The target was the bacterial small ribosomal subunit protein uS15.

Target sequence: MSITAERKKELMGEFATAKGDTGSPEVQVAILSERIKNLTDHFKDHKKDNHSRRGLLALVSQRRSLLDYLKRKDDVRYQTLIEKLGLRR

Starting nanobody, numbered sequentially along the chain: QLQLVETGGGLVKPGGSLRLSCVVSGFSVEDNFMAWVRQAPGKELEWVSTIFSAIGMTYYEDSVRGRFTISTDNAKNTLYLQMSSLKPEDTAVYYCARGAGVLGSSSGDTGPWGQGTQVTVSS

Backbone model:
């Protein structure tokens, strides 16, 4: 669902791998995680919104693909990201 | 030190084709989400397409899907936009950028931008 421009800026600043990083897997997984949370909260109030459900499934799949890539590419980066996000302990 | 330089724009008749290029220095095209955005005269910035080439993720705005193809040459650290079946509505300055998220719907998240390349589709 939606995420404010200010919240995206916060996430980009927190998860950037280098100055000006708006496009790394780390930054994008952080943004996806926030959007997934927002859509999950949306379903508490709109249980039959098929558009939002398809959107949630797409975001979850995309985050999984990026996490799998990052784990393959650099397990240290992957573990750091998971720990910062609180995903899977 | 970050640079994105767009080239390949020009004047083309409706139905024609162009290939835009964006040479990137200062970060890896392969390990970043990369996007094309455009701005027509007097219009807001419009997201066009996004790629994360390391795992082949691509996304297109509805009006260009099937006509435009985003790609990279990772060895040259270069982003491309192959445009075909061009319409007058595609007339704009095209920018490449880092960012634009997995769903690619917000141009406000993109950056940094290059200087742009003008594409004009006219009879």

Structures and outcomes alike were computed, so each comparison rests on a prediction rather than an assay.

The first round made F52->I in the starting nanobody, the initial reference (the best design so far). Its CDR2 residue F52 lay against target P25, L66 and Y69. In predicted binding, the mutation was a large step backward. No reliable complex emerged; isoleucine probably could not cover the surface spanned by the ring.

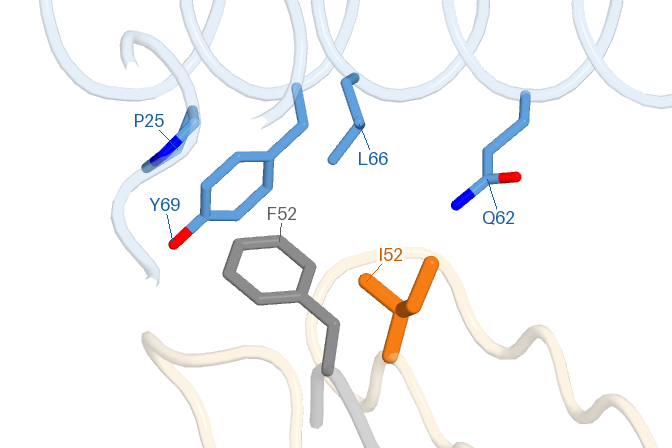
F52->I beside target P25, Q62, L66 and Y69, with the old side chain gray, the new orange and target residues blue. Dashes in these pictures mark polar contacts in a single prediction; the text goes by what most predictions agree on, which may be fewer bonds.

Round two combined D31->M, F33->Q and L103->D. Binder D31 engaged target Y69, K73 and R77, F33 met target G23, Q28 and L66, and L103 rested on target R35. The change badly hurt predicted binding. The variant could not be placed with confidence, perhaps because it gave up both a salt bridge and nonpolar packing.

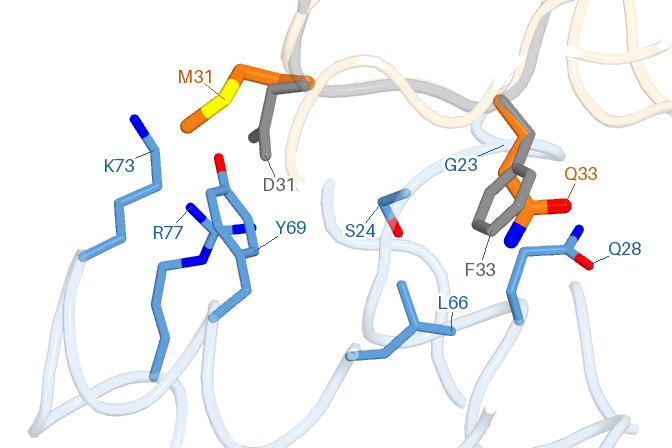
D31->M and F33->Q, overlaid on the earlier pose, near target G23, Q28, L66, Y69 and R77.

Round three introduced G99->Q in CDR3, where the glycine grazed target T22, G23 and Q28. This variant was predicted to bind worse. Its placement was uncertain, but there may have been little room for a side chain.

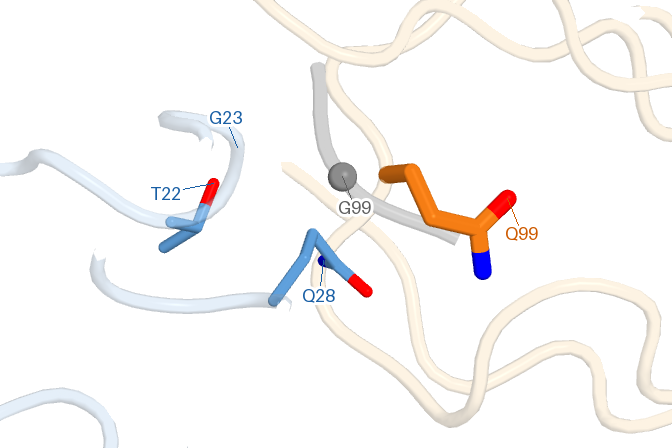
G99->Q beside target T22, G23 and Q28.

Round four joined I55->A, T110->L and G111->N. Binder I55 lay on target S65, L66 and Y69, T110 had no lasting contact, and the G111 backbone hydrogen-bonded to target T22. Prediction placed the variant above the reference, which it replaced. A55 only brushed target Y69, and L110 target T22, while N111 kept its backbone bond and added one to the target's G20 backbone. That extra link may have helped offset the lost packing.

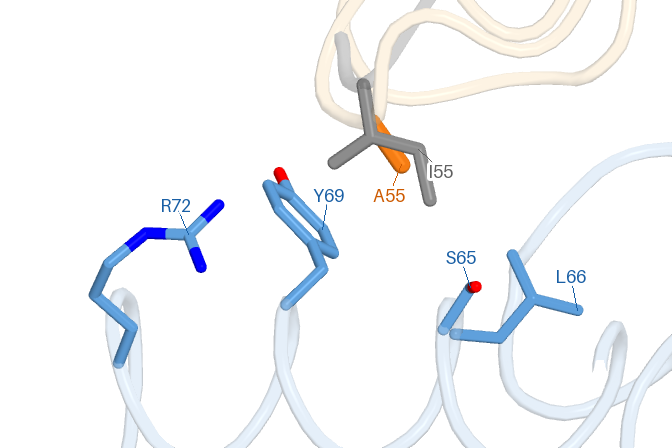
I55->A beside target S65, L66, Y69 and R72.

Round five made R98->N. This CDR3 arginine held a target loop, hydrogen-bonding to the G20 backbone, resting on G23 and bonding through its own backbone to T22. For modelled binding, the mutation was a major setback. No dependable pose remained; asparagine was probably too short to span the loop.

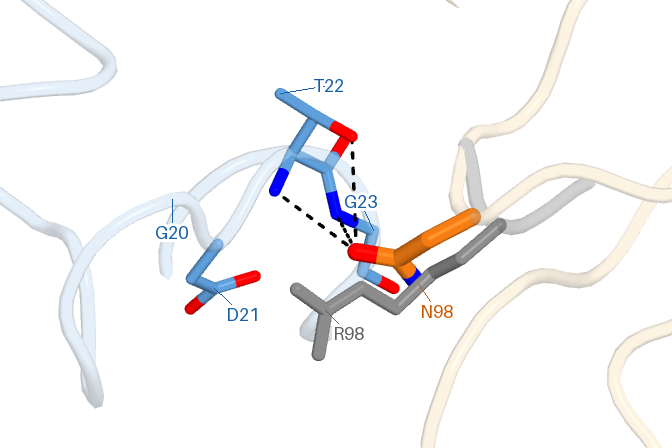
R98->N at target G20, D21, T22 and G23.

Round six combined D31->V, N32->L and D109->W. The two aspartates formed salt bridges with target R77 and K8, respectively, and binder N32 hydrogen-bonded to the target's S24 backbone. The change sharply weakened predicted binding. The geometry was unresolved, though hydrophobic side chains could hardly have replaced those polar links.

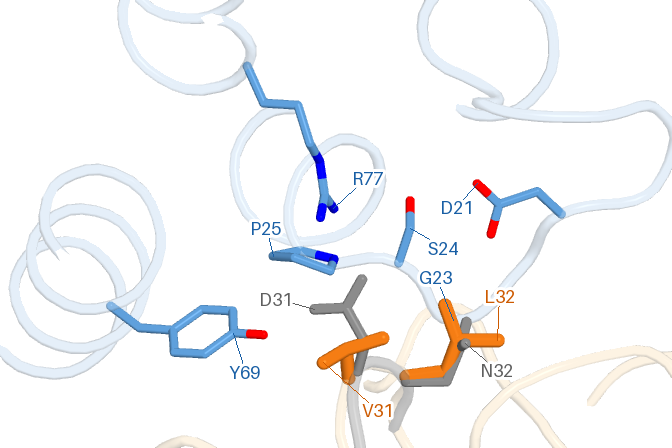
D31->V and N32->L, overlaid on the earlier pose, near target G23, S24, Y69 and R77.

Round seven tried R98->S at the arginine holding target G20, T22 and G23. The variant was expected to bind far worse. It lacked a trustworthy pose, and serine, like asparagine, presumably offered too little reach.

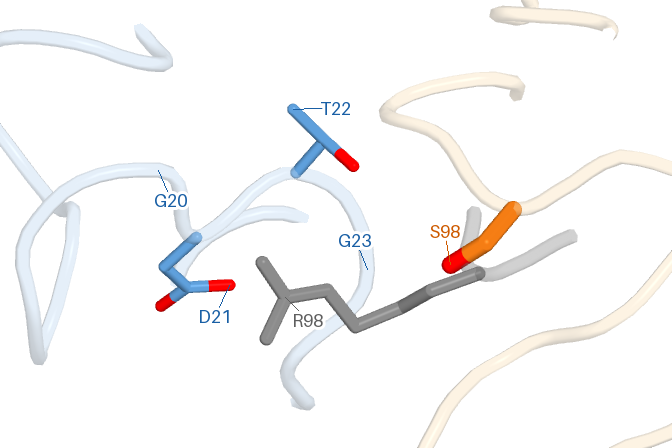
R98->S at target G20, D21, T22 and G23.

Round eight made A54->G in CDR2, where the alanine pressed on target Y69. The calculation put it far above the reference, and it was carried forward. G54 lightly touched target Y69 and R72. These sparse contacts did not explain the gain; losing the methyl may have eased crowding against the helix or freed the binder's backbone.

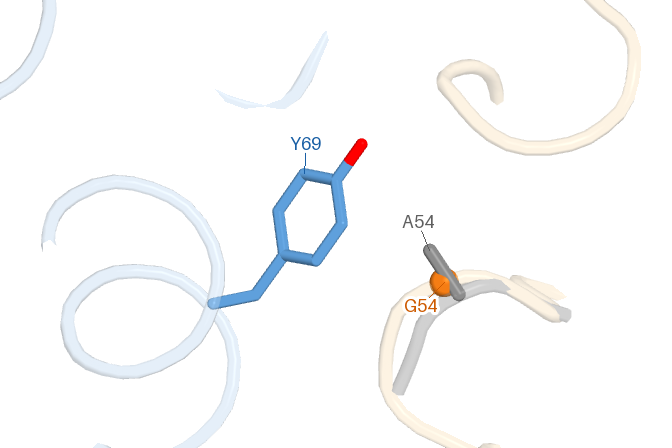
A54->G beside target Y69.

Round nine brought together F52->W, G54->Y and G101->M. Binder F52 covered target P25, L66 and Y69, G54 skimmed target Y69 and R72, and G101 grazed target Q28. In predicted binding, this was a long step backward. No convincing complex formed, possibly because three larger side chains overfilled the interface.

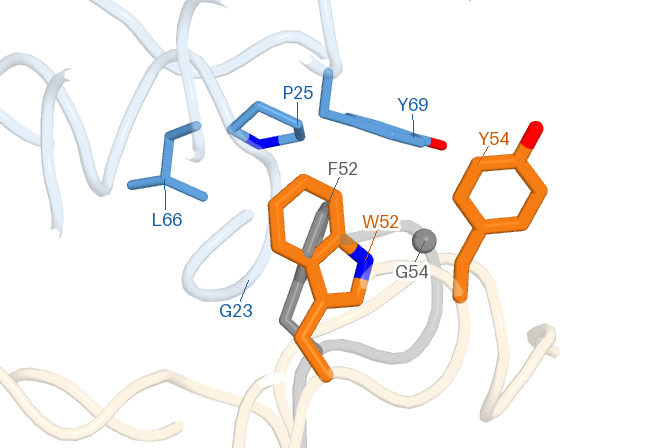
F52->W and G54->Y near target G23, P25, L66 and Y69.

Round ten paired F52->W, at the ring on target P25, L66 and Y69, with N111->Y, at the asparagine bonded to target G20 and T22. The change greatly hurt modelled binding. The pose was again doubtful, and either bulky replacement could have spoiled the fit.

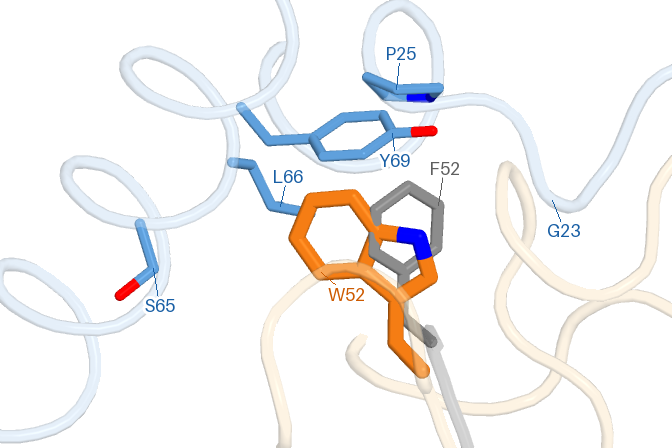
F52->W near target G23, P25, S65, L66 and Y69.

Round eleven made the reversion N111->G, removing the asparagine that linked target G20 and T22. The variant was predicted to bind worse. G111 kept the backbone bond to target T22 but lost the bond to G20. Although binder M57 gained packing on target S65 and binder R98 a hydrogen bond to target T22, these apparently did not compensate, suggesting that the asparagine had contributed in round four.

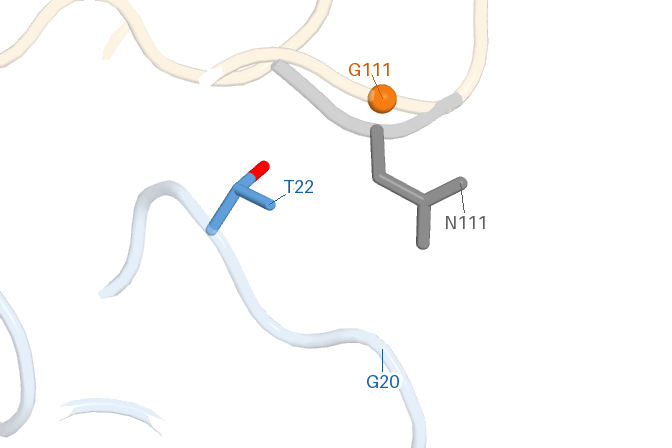
N111->G beside target G20 and T22.

Round twelve coupled R98->S with L110->V. The arginine gripped target G20, T22 and G23, while the leucine brushed T22. Prediction ranked the pair far below the reference. S98 retained only its backbone bond to target T22, and V110 made no persistent contact, so the hold on the loop had probably loosened.

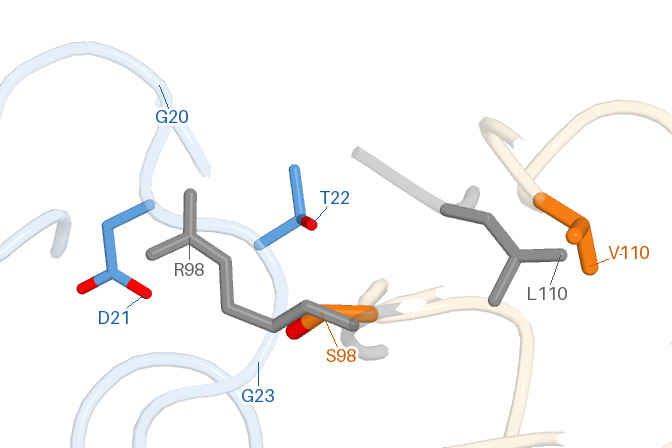
R98->S and L110->V at target G20, D21, T22 and G23.

Round thirteen altered CDR1 with E30->D, D31->N and N32->Q. Binder E30 paired with target K73, D31 bonded to target Y69 and R77, and N32 met target G23 and S24. In computed binding, the set was a large loss. Q32 preserved its predecessor's contacts, but D30 and N31 made only glancing ones. Both salt bridges and the hydrogen bond to target Y69 vanished, suggesting that even conservative changes of length or charge mattered here.

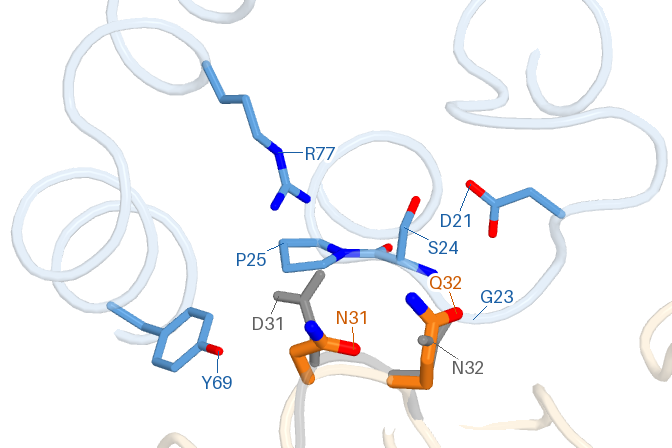
D31->N and N32->Q near target G23, S24, P25, Y69 and R77.

Round fourteen made L110->V alone, at the leucine skimming target T22. The change severely hurt predicted binding. V110 still grazed that threonine, but binder N111 lost its bond to the target's G20 backbone. Valine branches close to the main chain and may have distorted CDR3, displacing its neighbor.

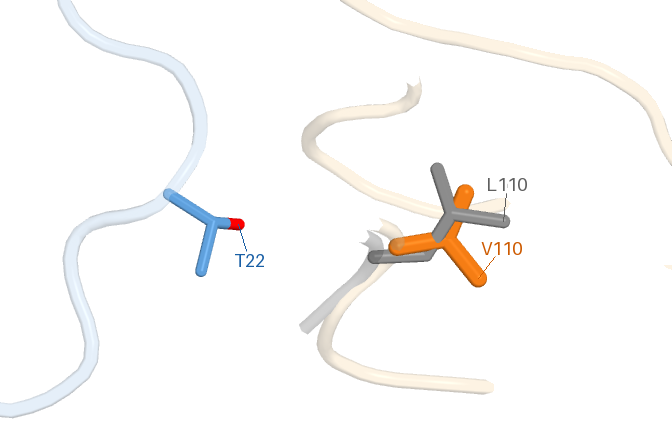
L110->V beside target T22.

Round fifteen combined V102->H and L110->F. Binder V102 lay against target L32 and Q62 and bonded through its backbone to target Q28; L110 brushed target T22. The variant was predicted to bind better and became the reference. H102 traded the valine's contacts for a hydrogen bond to target Q62, F110 remained marginal, and binder L103 gained a backbone bond to target R35. The new polar links may have helped, but neither mutation was tested alone.

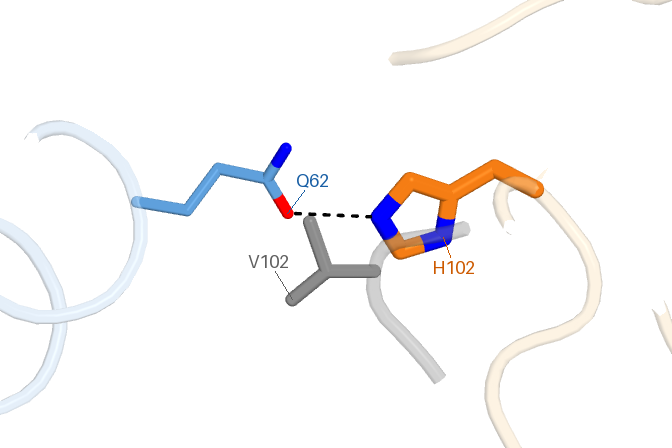
V102->H beside target Q62, with the old binder overlaid on the new pose.

Round sixteen introduced F33->Y, G54->D and R98->T. Binder F33 met target G23, Q28 and L66, the G54 backbone now bonded to target R72, and R98 held target G20, T22 and G23. The calculation set this variant far below the reference. Its pose was unreliable. Losing the arginine could have sufficed, as earlier, leaving the other two effects unknown.

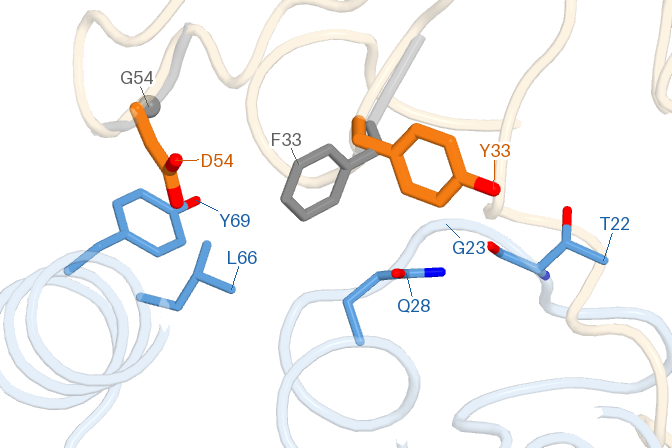
F33->Y and G54->D, overlaid on the earlier pose, near target G23, Q28, L66 and Y69.

Round seventeen made D109->W, replacing the salt-bridge partner of target K8. In predicted binding, this was a step backward. W109 lay against target K8, M12 and I31; binder A100 gained packing on target Q28, while binder L103 left target L59. The added nonpolar contact apparently did not repay the lost charge pair.

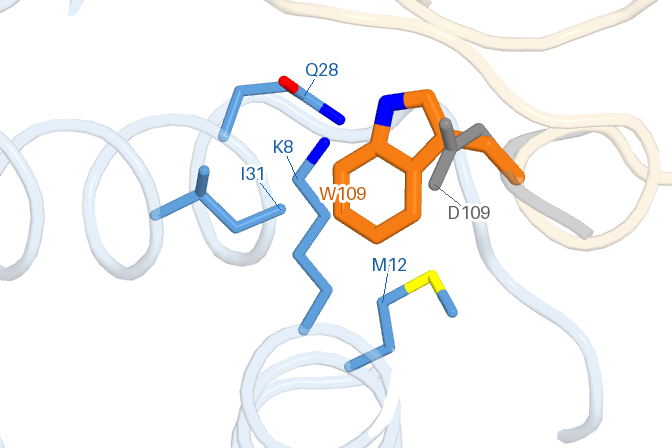
D109->W near target K8, M12, Q28 and I31.

Round eighteen tried G108->R, at a glycine in faint contact with target M12 and T22. The change was about neutral for modelled binding, and the reference stood. R108 found no steady partner and probably faced solvent.

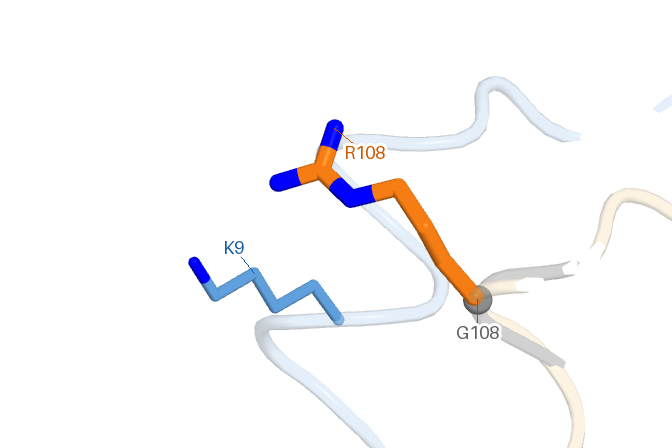
G108->R near target K9.

Round nineteen combined Y59->R, D109->Y and F110->P, whose original residues respectively rested on target Q62, paired with K8 and brushed T22. The variant was expected to bind far worse. All three replacements made only slight contact. Binder A55 gained packing on target S65, but binder N32 and H102 lost hydrogen bonds to target S24 and Q62, and binder R98 lost packing on target G23. Such scattered losses suggested a shifted interface, perhaps partly because proline reshaped CDR3.

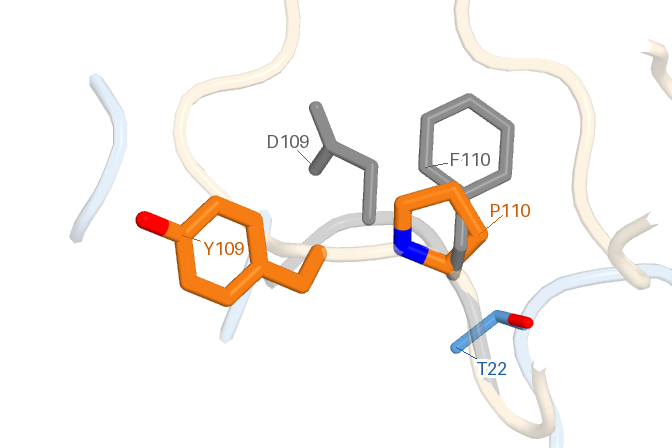
D109->Y and F110->P near target T22, with the old binder overlaid on the new pose.

The best design was that of round fifteen, carrying A54->G, I55->A, V102->H, T110->F and G111->N. Its interface was modelled with confidence, and its predicted binding was far better than that of the start.

Final sequence: QLQLVETGGGLVKPGGSLRLSCVVSGFSVEDNFMAWVRQAPGKELEWVSTIFSGAGMTYYEDSVRGRFTISTDNAKNTLYLQMSSLKPEDTAVYYCARGAGHLGSSSGDFNPWGQGTQVTVSS

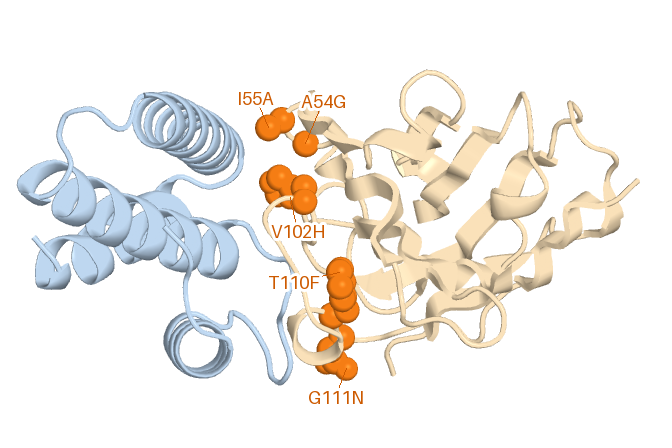
The whole final complex, with the target pale blue, the binder pale orange and side chains differing from the start as orange spheres.

Overall, the predictions favored a binder that held the target's G20 to S24 loop with hydrogen bonds, using a long arginine at 98, asparagines at 32 and 111, and the backbone of F33. Beside these, phenylalanines at binder positions 33 and 52 covered the patch around target L66, while binder M57, Y59 and H102 met target Q62, and binder L103 lay on target R35 and L59. Aspartates at binder positions 31 and 109 suited the target's positive R77 and K8.

The predictions also favored glycine at binder positions 54 and 99, and leucine or phenylalanine at 110 despite its slight contact. They weighed against shortening R98, exchanging the F52 ring for isoleucine, placing valine at 110, or trading a salt bridge for hydrophobic bulk. Tryptophan at 52 and proline at 110 were suspect too, though they appeared only alongside other mutations.